Scientist: The target is an Hpt domain-containing protein from Parvularcula, possibly just one domain of it.

Target sequence: MGQIIDDEQITMLVQGAGVEAVIPILEAYWESNDELTAALEKGISAESPTDIAATAHGLKGSSANLGAMLVADRAKEIELAAKSGDLNMVRELFQKLPKDIAETRTAFDAIIESAAA

Starting minibinder, 94 residues: SLQDTLKELDRIFSEKIAEVRTFGPPEDHGILFAVRALKKLKKLAQKYIAMGDAVTAARVQGVIVALKAVLEIMPKLKAELKRKRDNNNHHHHN

Predicted complex (target, then binder):
């Protein structure tokens, strides 16, 4: 089972900048995640492996930078499946993404709640 | 100064958003994430400046400066790493 988040990045931000600065960074991440997920669905509907791979690459990078490792790992799987042309695997992996995102929100919320205490 | 940092962000937002939307492939979404974060942090800094909370404003400024630096050097860093890989295939004197 892969880790949901690597809390090193968030912990460093909380310690250095305070939770007040971390909250808007997470809001920006979720907005970007929503756009990338919508773009990914669009690429899947268009059956465009190039669009899928490029979008998944972006989701992987932004997620990894913030320590959202479950989402980053899923995005990597989607990227690799798209590059191999396996659109059935892409669809299967994409169906798991909403649960990955929900678990990640819960993990980040727990860190913010604990830091705010 | 924090005021100078906030003014410079307006120019960066316009330039980077236009660049990504006009020329950016999907892998530039990290730039869009950083721009969104900087916009929200700018609003937060302005709030704490207005409240007279200099300590919190300074902490937010530190994050703004760090993200601004990442945003400005990320394309250059990718290009530099590619050049270093290419140069390592050729031995250079000095």
């Amino acid at each position: 089972m892969g880790q949901i988040i690597d809390d090193e990045q968030i912990t460093m931000l909380v310690q250095g900048a305070g939770v007040e600065a971390v909250i808007p960074i997470l809001e920006a991440y979720w907005e970007s995640n929503d756009e990338l997920t919508a773009a990914l669905e669009k690429g899947i509907s268009a059956e465009s492996p190039t669009d899928i791979a490029a979008t998944a690459h972006g989701l992987k990078g932004s997620s990894a930078n913030l320590g959202a490792m479950l989402v980053a790992d899923r995005a990597k799987e989607i990227e690799l499946a798209a590059k191999s042309g396996d659109l059935n695997m892409v669809r299967e992996l994409f169906q798991k993404l909403p649960k990955d995102i929900a678990e990640t929100r819960t993990a980040f919320d727990a860190i913010i709640e604990s830091a705010a205490a | 100064s924090l005021q100078d940092t906030l003014k410079e962000l307006d120019r960066i937002f316009s330039e980077k958003i236009a660049e990504v939307r006009t020329f950016g492939p999907p892998e530039d979404h990290g730039i869009l994430f950083a721009v969104r974060a900087l916009k929200k942090l700018k609003k937060l800094a302005q709030k704490y400046i207005a409240m007279g909370d200099a300590v919190t404003a300074a902490r937010v400024q530190g994050v703004i400066v760090a993200l601004k630096a990442v945003l400005e050097i990320m394309p250059k860093l990718k290009a530099e790493l590619k050049r270093k890989r290419d140069n390592n295939n050729h031995h250079h004197h000095n």

Where does the binder sit?

Colleague: On a helical surface, where the target's nonpolar A17, A21, P24, I25 and A28 lie beside its acidic E20, E27, E31 and E35. Binder helix 2 makes most of the contact, helped by helix 3. All structures and binding changes here are computed, not measured.

Scientist: The first step is F33W+R36F. In binder helix 2, F33 touches target I25, A28 and Y29, while R36 touches target A28, hydrogen-bonds to S32 and salt-bridges to E35. What is expected?

Colleague: Binding is likely impaired relative to the start. No reliable pose emerges, and neither replacement can be blamed alone. Only improvements are carried forward, so the start remains the running best.

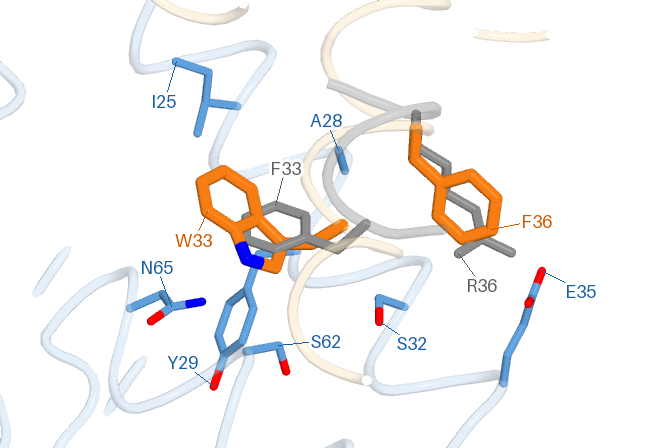
F33W+R36F near target I25, Y29 and E35, with old side chains gray, new ones orange and target residues blue. Only one of the repeated predictions is pictured each time, with dashes for its possible hydrogen bonds; a bond that most other predictions lack is treated as absent in the text.

Scientist: Is P26A+F33P+R36F an improvement or a regression? It changes the same pair, plus the binder's loop residue P26, which rests on target A54.

Colleague: A predicted improvement, and it becomes the running best. A26 has no stable contact, P33 meets target S32 and S62, and F36 covers target A28, E31, S32 and E35. The binder shifts, bringing its L44, Y48 and V65 to target A21, E20 and G16 respectively. That repositioning may explain the gain.

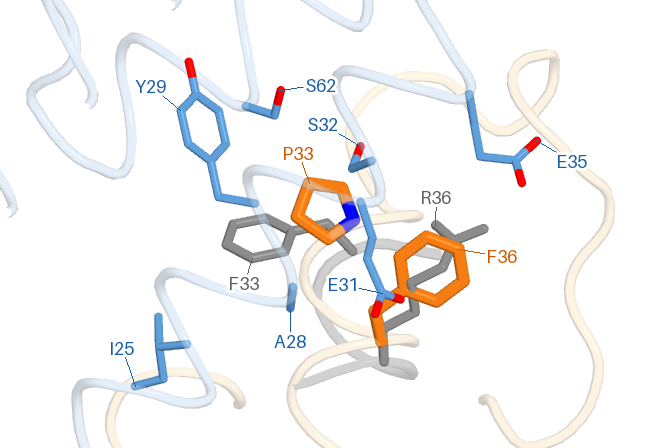
F33P and R36F near target A28, E31, S32, E35 and S62.

Scientist: In binder helix 3, R59 only grazes target E20, and A69 target L13. Would R59Q+A69F make a poorer binder?

Colleague: No, a far better one by prediction, and both are kept. Q59 hydrogen-bonds to target E20, which binder K47 now salt-bridges. F69 lies against target Q9, L13, I25 and L66. Its ring plausibly buries a hydrophobic patch that alanine hardly reaches, though the two contributions cannot be separated.

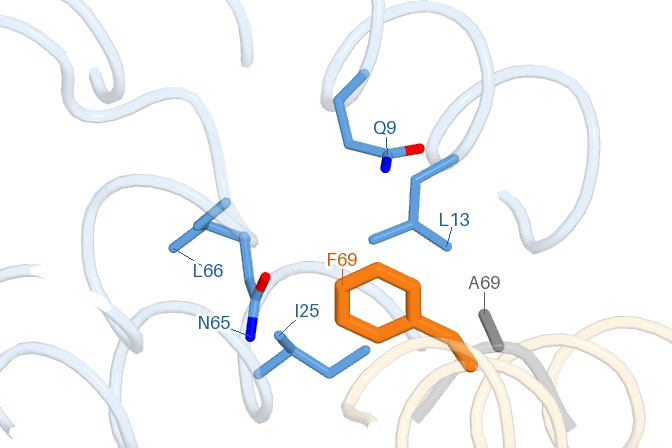
A69F beside target Q9, L13, I25 and L66.

Scientist: Next is Q59K+A66L. Q59 has that hydrogen bond, and binder A66 brushes target A17, A21 and I25. How does it compare?

Colleague: Binding is likely greatly impaired, with no dependable pose. Leucine may crowd a tight space, or lysine may substitute poorly for glutamine.

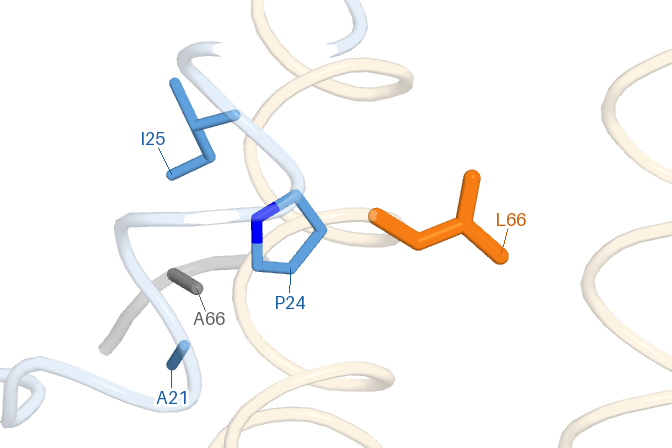
A66L laid onto the earlier pose, near target A21, P24 and I25.

Scientist: V65M+A66M changes that alanine along with binder V65, which sits against target G16 and A17. Improvement or regression?

Colleague: A large predicted regression, without a settled pose. Glycine and alanine let helices approach closely, so two long methionines might hold them apart.

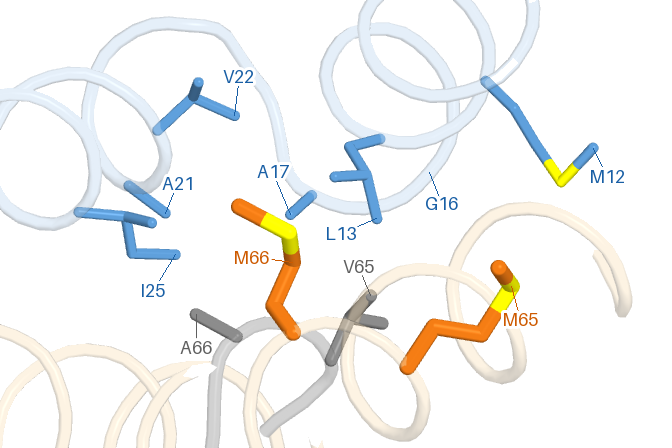
V65M+A66M near target L13, G16, A17, A21 and I25.

Scientist: Suppose A37T+V65I is present. A37, in binder helix 2, skims target A28, and V65 still meets target G16 and A17. Is binding poorer?

Colleague: Yes, it is expected to be far poorer, and the placement is uncertain. Both replacements add bulk. Isoleucine may crowd the close approach to the target, or threonine, which branches next to the backbone, may sit badly in a helix.

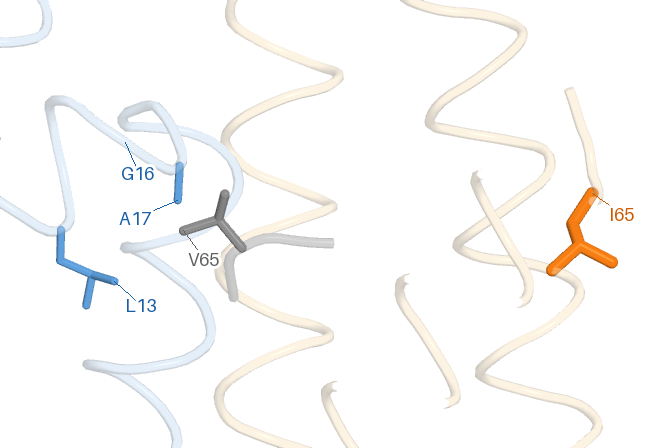
V65I laid onto the earlier pose, beside target L13, G16 and A17.

Scientist: Binder L32, in helix 2, leans on target S32 and E35. What is expected of L32K alone?

Colleague: Much weaker predicted binding than the running best, with no trustworthy pose. Leucine's packing seems to be worth more here than a positive charge near the target's glutamate.

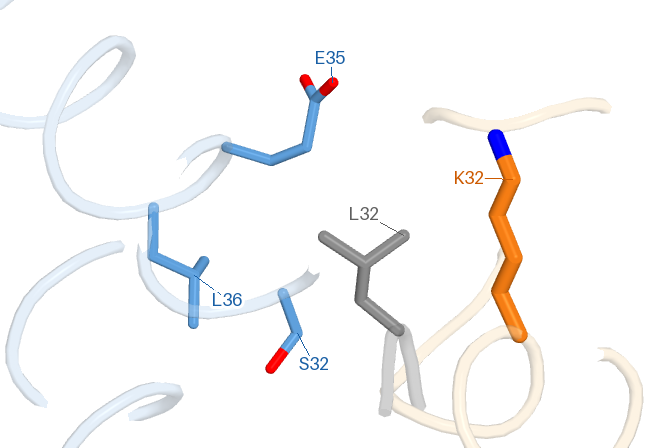
L32K laid onto the earlier pose, near target S32, E35 and L36.

Scientist: P33F restores the original phenylalanine where proline touches target S32 and S62. Is that a gain or a loss?

Colleague: A predicted gain, giving a new running best. F33 reaches target I25, A28, Y29, S62 and L66. The ring probably covers more nonpolar surface, and removing proline may steady helix 2. The earlier gain may therefore have come despite the proline.

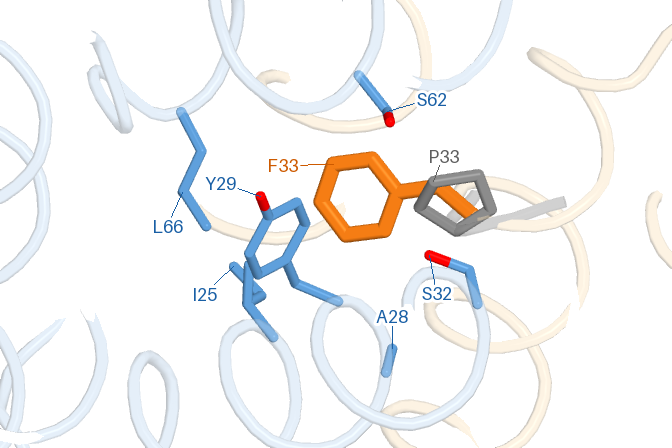
P33F among target I25, A28, Y29, S62 and L66.

Scientist: Would E8K+L32K+F36R weaken binding? E8, in binder helix 1, has no lasting contact; L32 now touches target S32, E35 and L36; F36 covers target A28, E31, S32 and E35.

Colleague: Yes, in the prediction. K8 stays unengaged, while K32 and R36 both salt-bridge to target E35 but pack less broadly. Binder I73 also loses a backbone hydrogen bond to target N65. Two charges sharing one glutamate may not repay those losses.

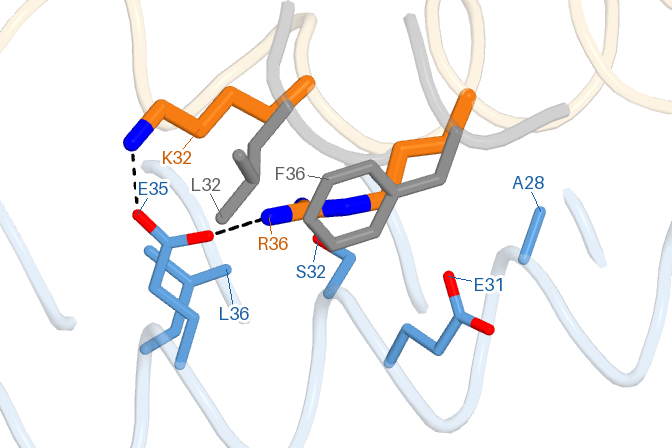
L32K and F36R near target A28, E31, S32, E35 and L36.

Scientist: Binder F33 lies against target I25, A28, Y29, S62 and L66, and binder F69 against target L13, I25 and L66. What is the expected outcome of F33L+F69H?

Colleague: Binding is predicted to be severely impaired, and the binder finds no convincing position. The two phenylalanines share a hydrophobic patch. Leucine would cover less of it, and the more polar histidine is costlier to bury, so either or both could be responsible.

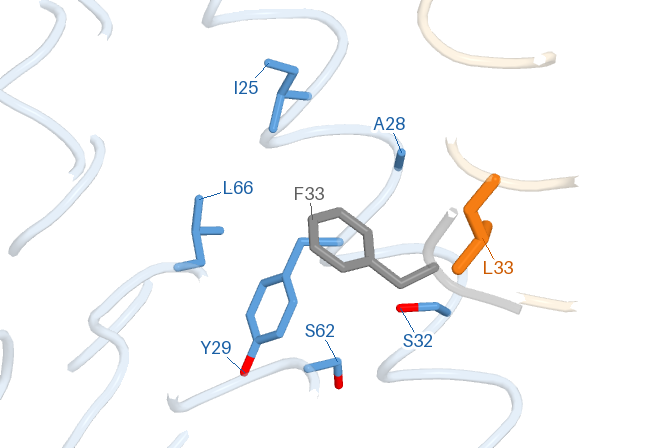
F33L laid onto the earlier pose, near target I25, A28, Y29, S62 and L66.

Scientist: Is A37L+K40N an improvement or a regression? Binder A37 only just reaches target A28. Binder K40, a helical turn further on, rests on target P24, E27 and A28 and salt-bridges to E31.

Colleague: A large regression by prediction, with no pose firm enough to read contacts from. Asparagine is short and neutral, so it would give up lysine's salt bridge and probably some packing. This step cannot separate that cost from the effect of the leucine.

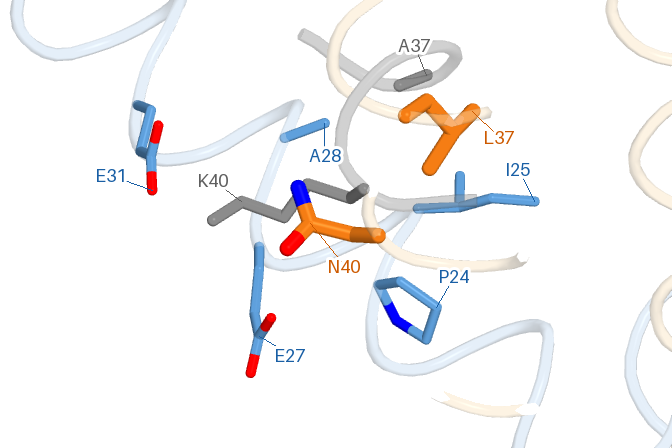
A37L+K40N laid onto the earlier pose, near target P24, I25, E27, A28 and E31.

Scientist: Suppose F36Y+L44I is present. Binder F36 covers target A28, E31, S32 and E35, and L44, further along helix 2, touches target A21. Does that make a poorer binder?

Colleague: Yes, a poorer one as modelled. Y36 keeps most of the packing and hydrogen-bonds to target E35, while I44 meets target P24 instead of A21. Binder H29 gains a hydrogen bond to target T55, but the backbone bond to target N65 goes again. The contacts offer no clear explanation for the decline.

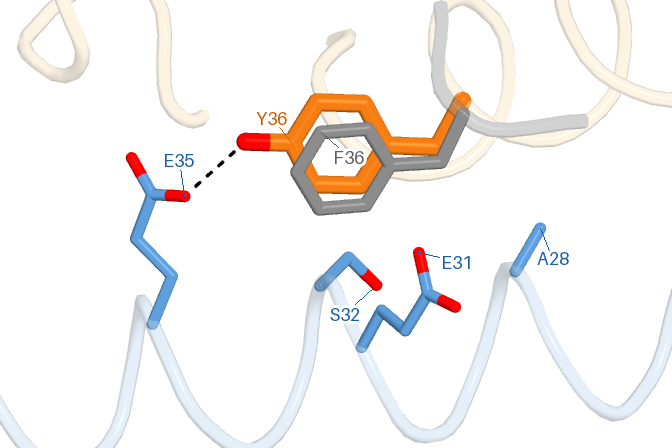
F36Y beside target A28, E31, S32 and E35.

Scientist: A37S+V63A changes two lightly engaged binder residues: A37 near target A28, and V63, in helix 3, near target A21. How does it compare with the running best?

Colleague: Expected binding is far weaker, and the pose is unresolved. Such faint contacts don't account for so large a drop. Serine favors a helix less than alanine does, and trimming valine might loosen the binder's own packing, but both are conjectures.

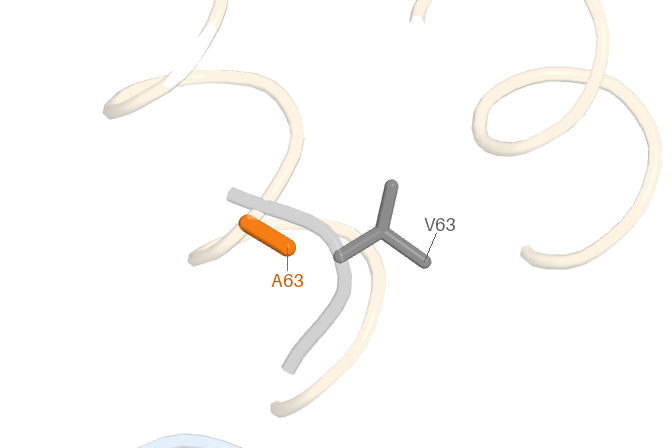
V63A laid onto the earlier pose, with no target residue close enough to be drawn.

Scientist: What about A37L by itself, where the alanine grazes target A28? Is it a gain or a loss?

Colleague: A large predicted loss, with no reliable placement. This time the leucine is isolated, so in the present running best it seems to be poorly accommodated. Space may be short beside the binder's neighboring F36 ring, though there are no contacts to confirm that.

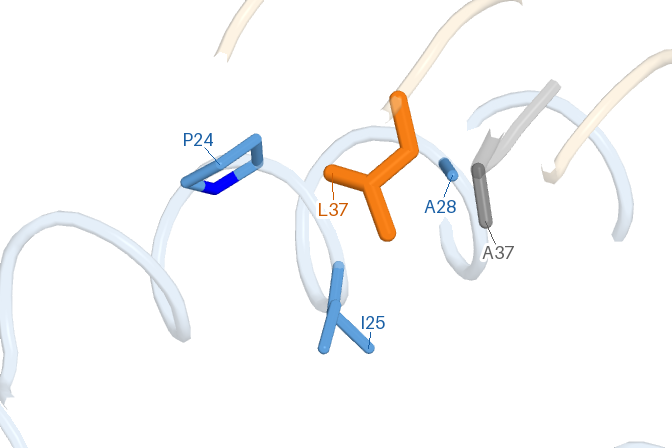
A37L laid onto the earlier pose, near target P24, I25 and A28.

Scientist: Binder L32 touches target S32, E35 and L36, while binder A66 brushes target A17, A21 and I25. Would L32F+A66W bind less well?

Colleague: Yes, far less well in the prediction. The binder shifts, and F32 has no persistent contact. W66 takes over target I25 and L66, which binder F69 loses, and the backbone bond to target N65 disappears. Tryptophan seems to displace a ring that is already well placed. Every enlargement of A66 so far accompanies a large loss, although each comes with a second replacement.

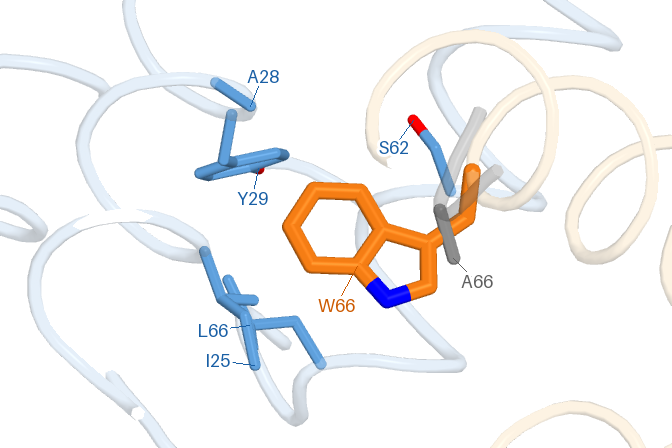
A66W near target I25, Y29 and L66, with the old binder laid onto the new pose.

Scientist: Now Y48I+F69M+I73V. Y48, in binder helix 2, hydrogen-bonds to target E20. In helix 3, F69 covers target L13, I25 and L66, and I73 rests against target N65 as well as making that backbone bond. What is expected?

Colleague: Heavily impaired predicted binding, without a credible pose. Isoleucine lacks tyrosine's hydroxyl, methionine trades a rigid ring for a flexible chain, and valine offers less surface than isoleucine. Weakening several separate footholds at once is a plausible cause, but their shares are unknown.

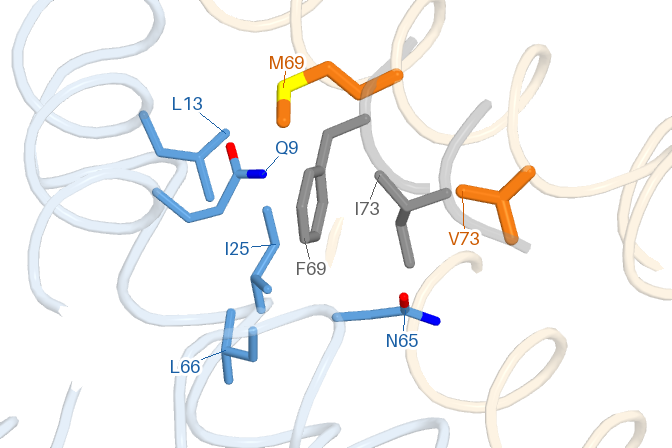
F69M and I73V laid onto the earlier pose, near target Q9, L13, I25, N65 and L66.

Scientist: Is F36R alone an improvement or a regression? The binder's phenylalanine still lies across target A28, E31, S32 and E35.

Colleague: Neither; it is predicted to perform on par, so the running best keeps F36. Arginine touches target A28, E31 and S32 and salt-bridges to both E31 and E35. Binder K47 regains its bridge to target E20, while the backbone bond to target N65 is lost. Charges pay a price for shedding water, which may be why the new bridges only match the ring's packing.

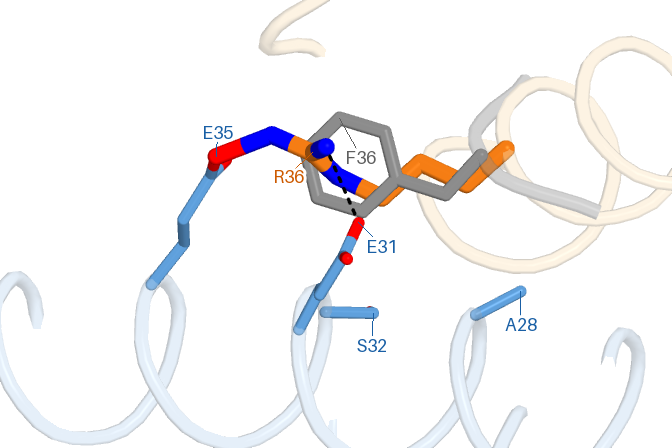
F36R beside target A28, E31, S32 and E35.

Scientist: Suppose F36R+A37L is present, replacing that same ring and the alanine that skims target A28. Would this be a poorer binder?

Colleague: No, a better one by prediction, and both replacements are kept. R36 salt-bridges to target E31 and E35, and L37 settles against target I25 and A28. Binder K40 adds a bridge to target E27, although binder F33 leaves target I25 and binder L32 leaves target S32 and L36. Alone, the arginine is neutral and the leucine very harmful in the predictions, so the gain belongs to the pair. Perhaps flexible arginine leaves leucine room that the rigid ring denies it.

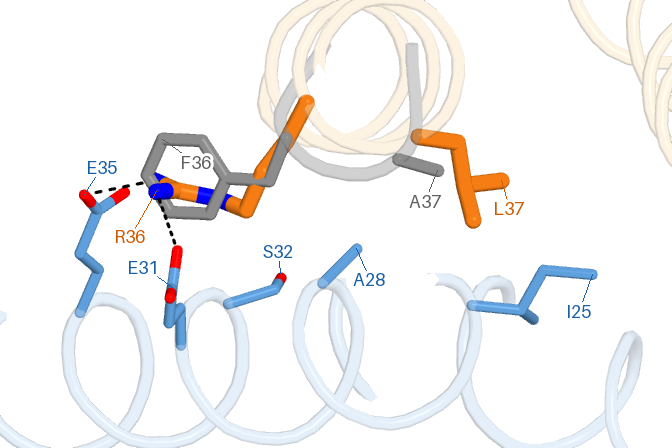
F36R+A37L beside target I25, A28, E31, S32 and E35.

Scientist: Which design is best overall?

Colleague: That one, which is predicted to bind far better than the start and has a confidently modelled interface. It carries P26A+A37L+R59Q+A69F, with binder positions 33 and 36 back at their original residues.

Final sequence: SLQDTLKELDRIFSEKIAEVRTFGPAEDHGILFAVRLLKKLKKLAQKYIAMGDAVTAAQVQGVIVALKFVLEIMPKLKAELKRKRDNNNHHHHN

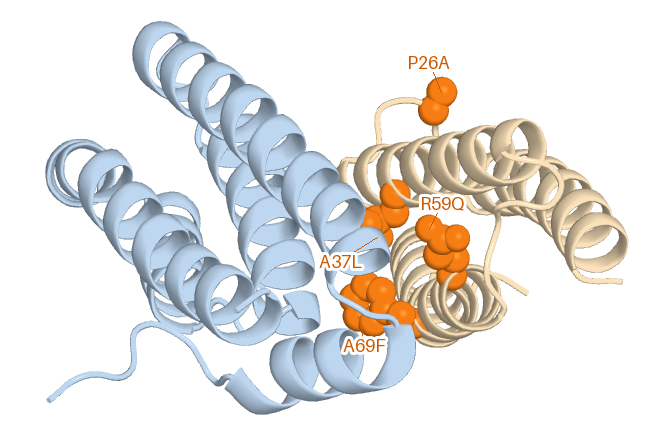
The whole final complex, with the target pale blue, the binder pale orange and the side chains that differ from the start as orange spheres.

Scientist: So what does this target want from a binder?

Colleague: The predictions favor a hydrophobic center with charged and polar partners around it. Binder F69 covers target L13, I25 and L66, and binder F33 sits on target Y29, S32 and S62. Leucine at binder position 37 covers target I25 and A28, but is favored only with arginine beside it at 36.

For the target's glutamates, the favored design has long, positive side chains and hydrogen-bond donors. Binder R36 pairs with target E31 and E35, binder K40 with target E27 and E31, and binder K47, Y48 and Q59 converge on target E20. Further contacts come from binder H29 on target L36 and T55, binder L44 on target A21, binder I73 on target N65 and binder E80 on target H57.

The predictions argue against enlarging binder V65 and A66, which face the target's small G16, A17 and A21, and against giving up the rings at binder positions 33 and 69, though most of that evidence comes from combined replacements. They also disfavor lysine at binder position 32, even with a glutamate nearby. Neighboring positions are best judged together, since a side chain that is disfavored in one setting can be favored once the residue beside it changes.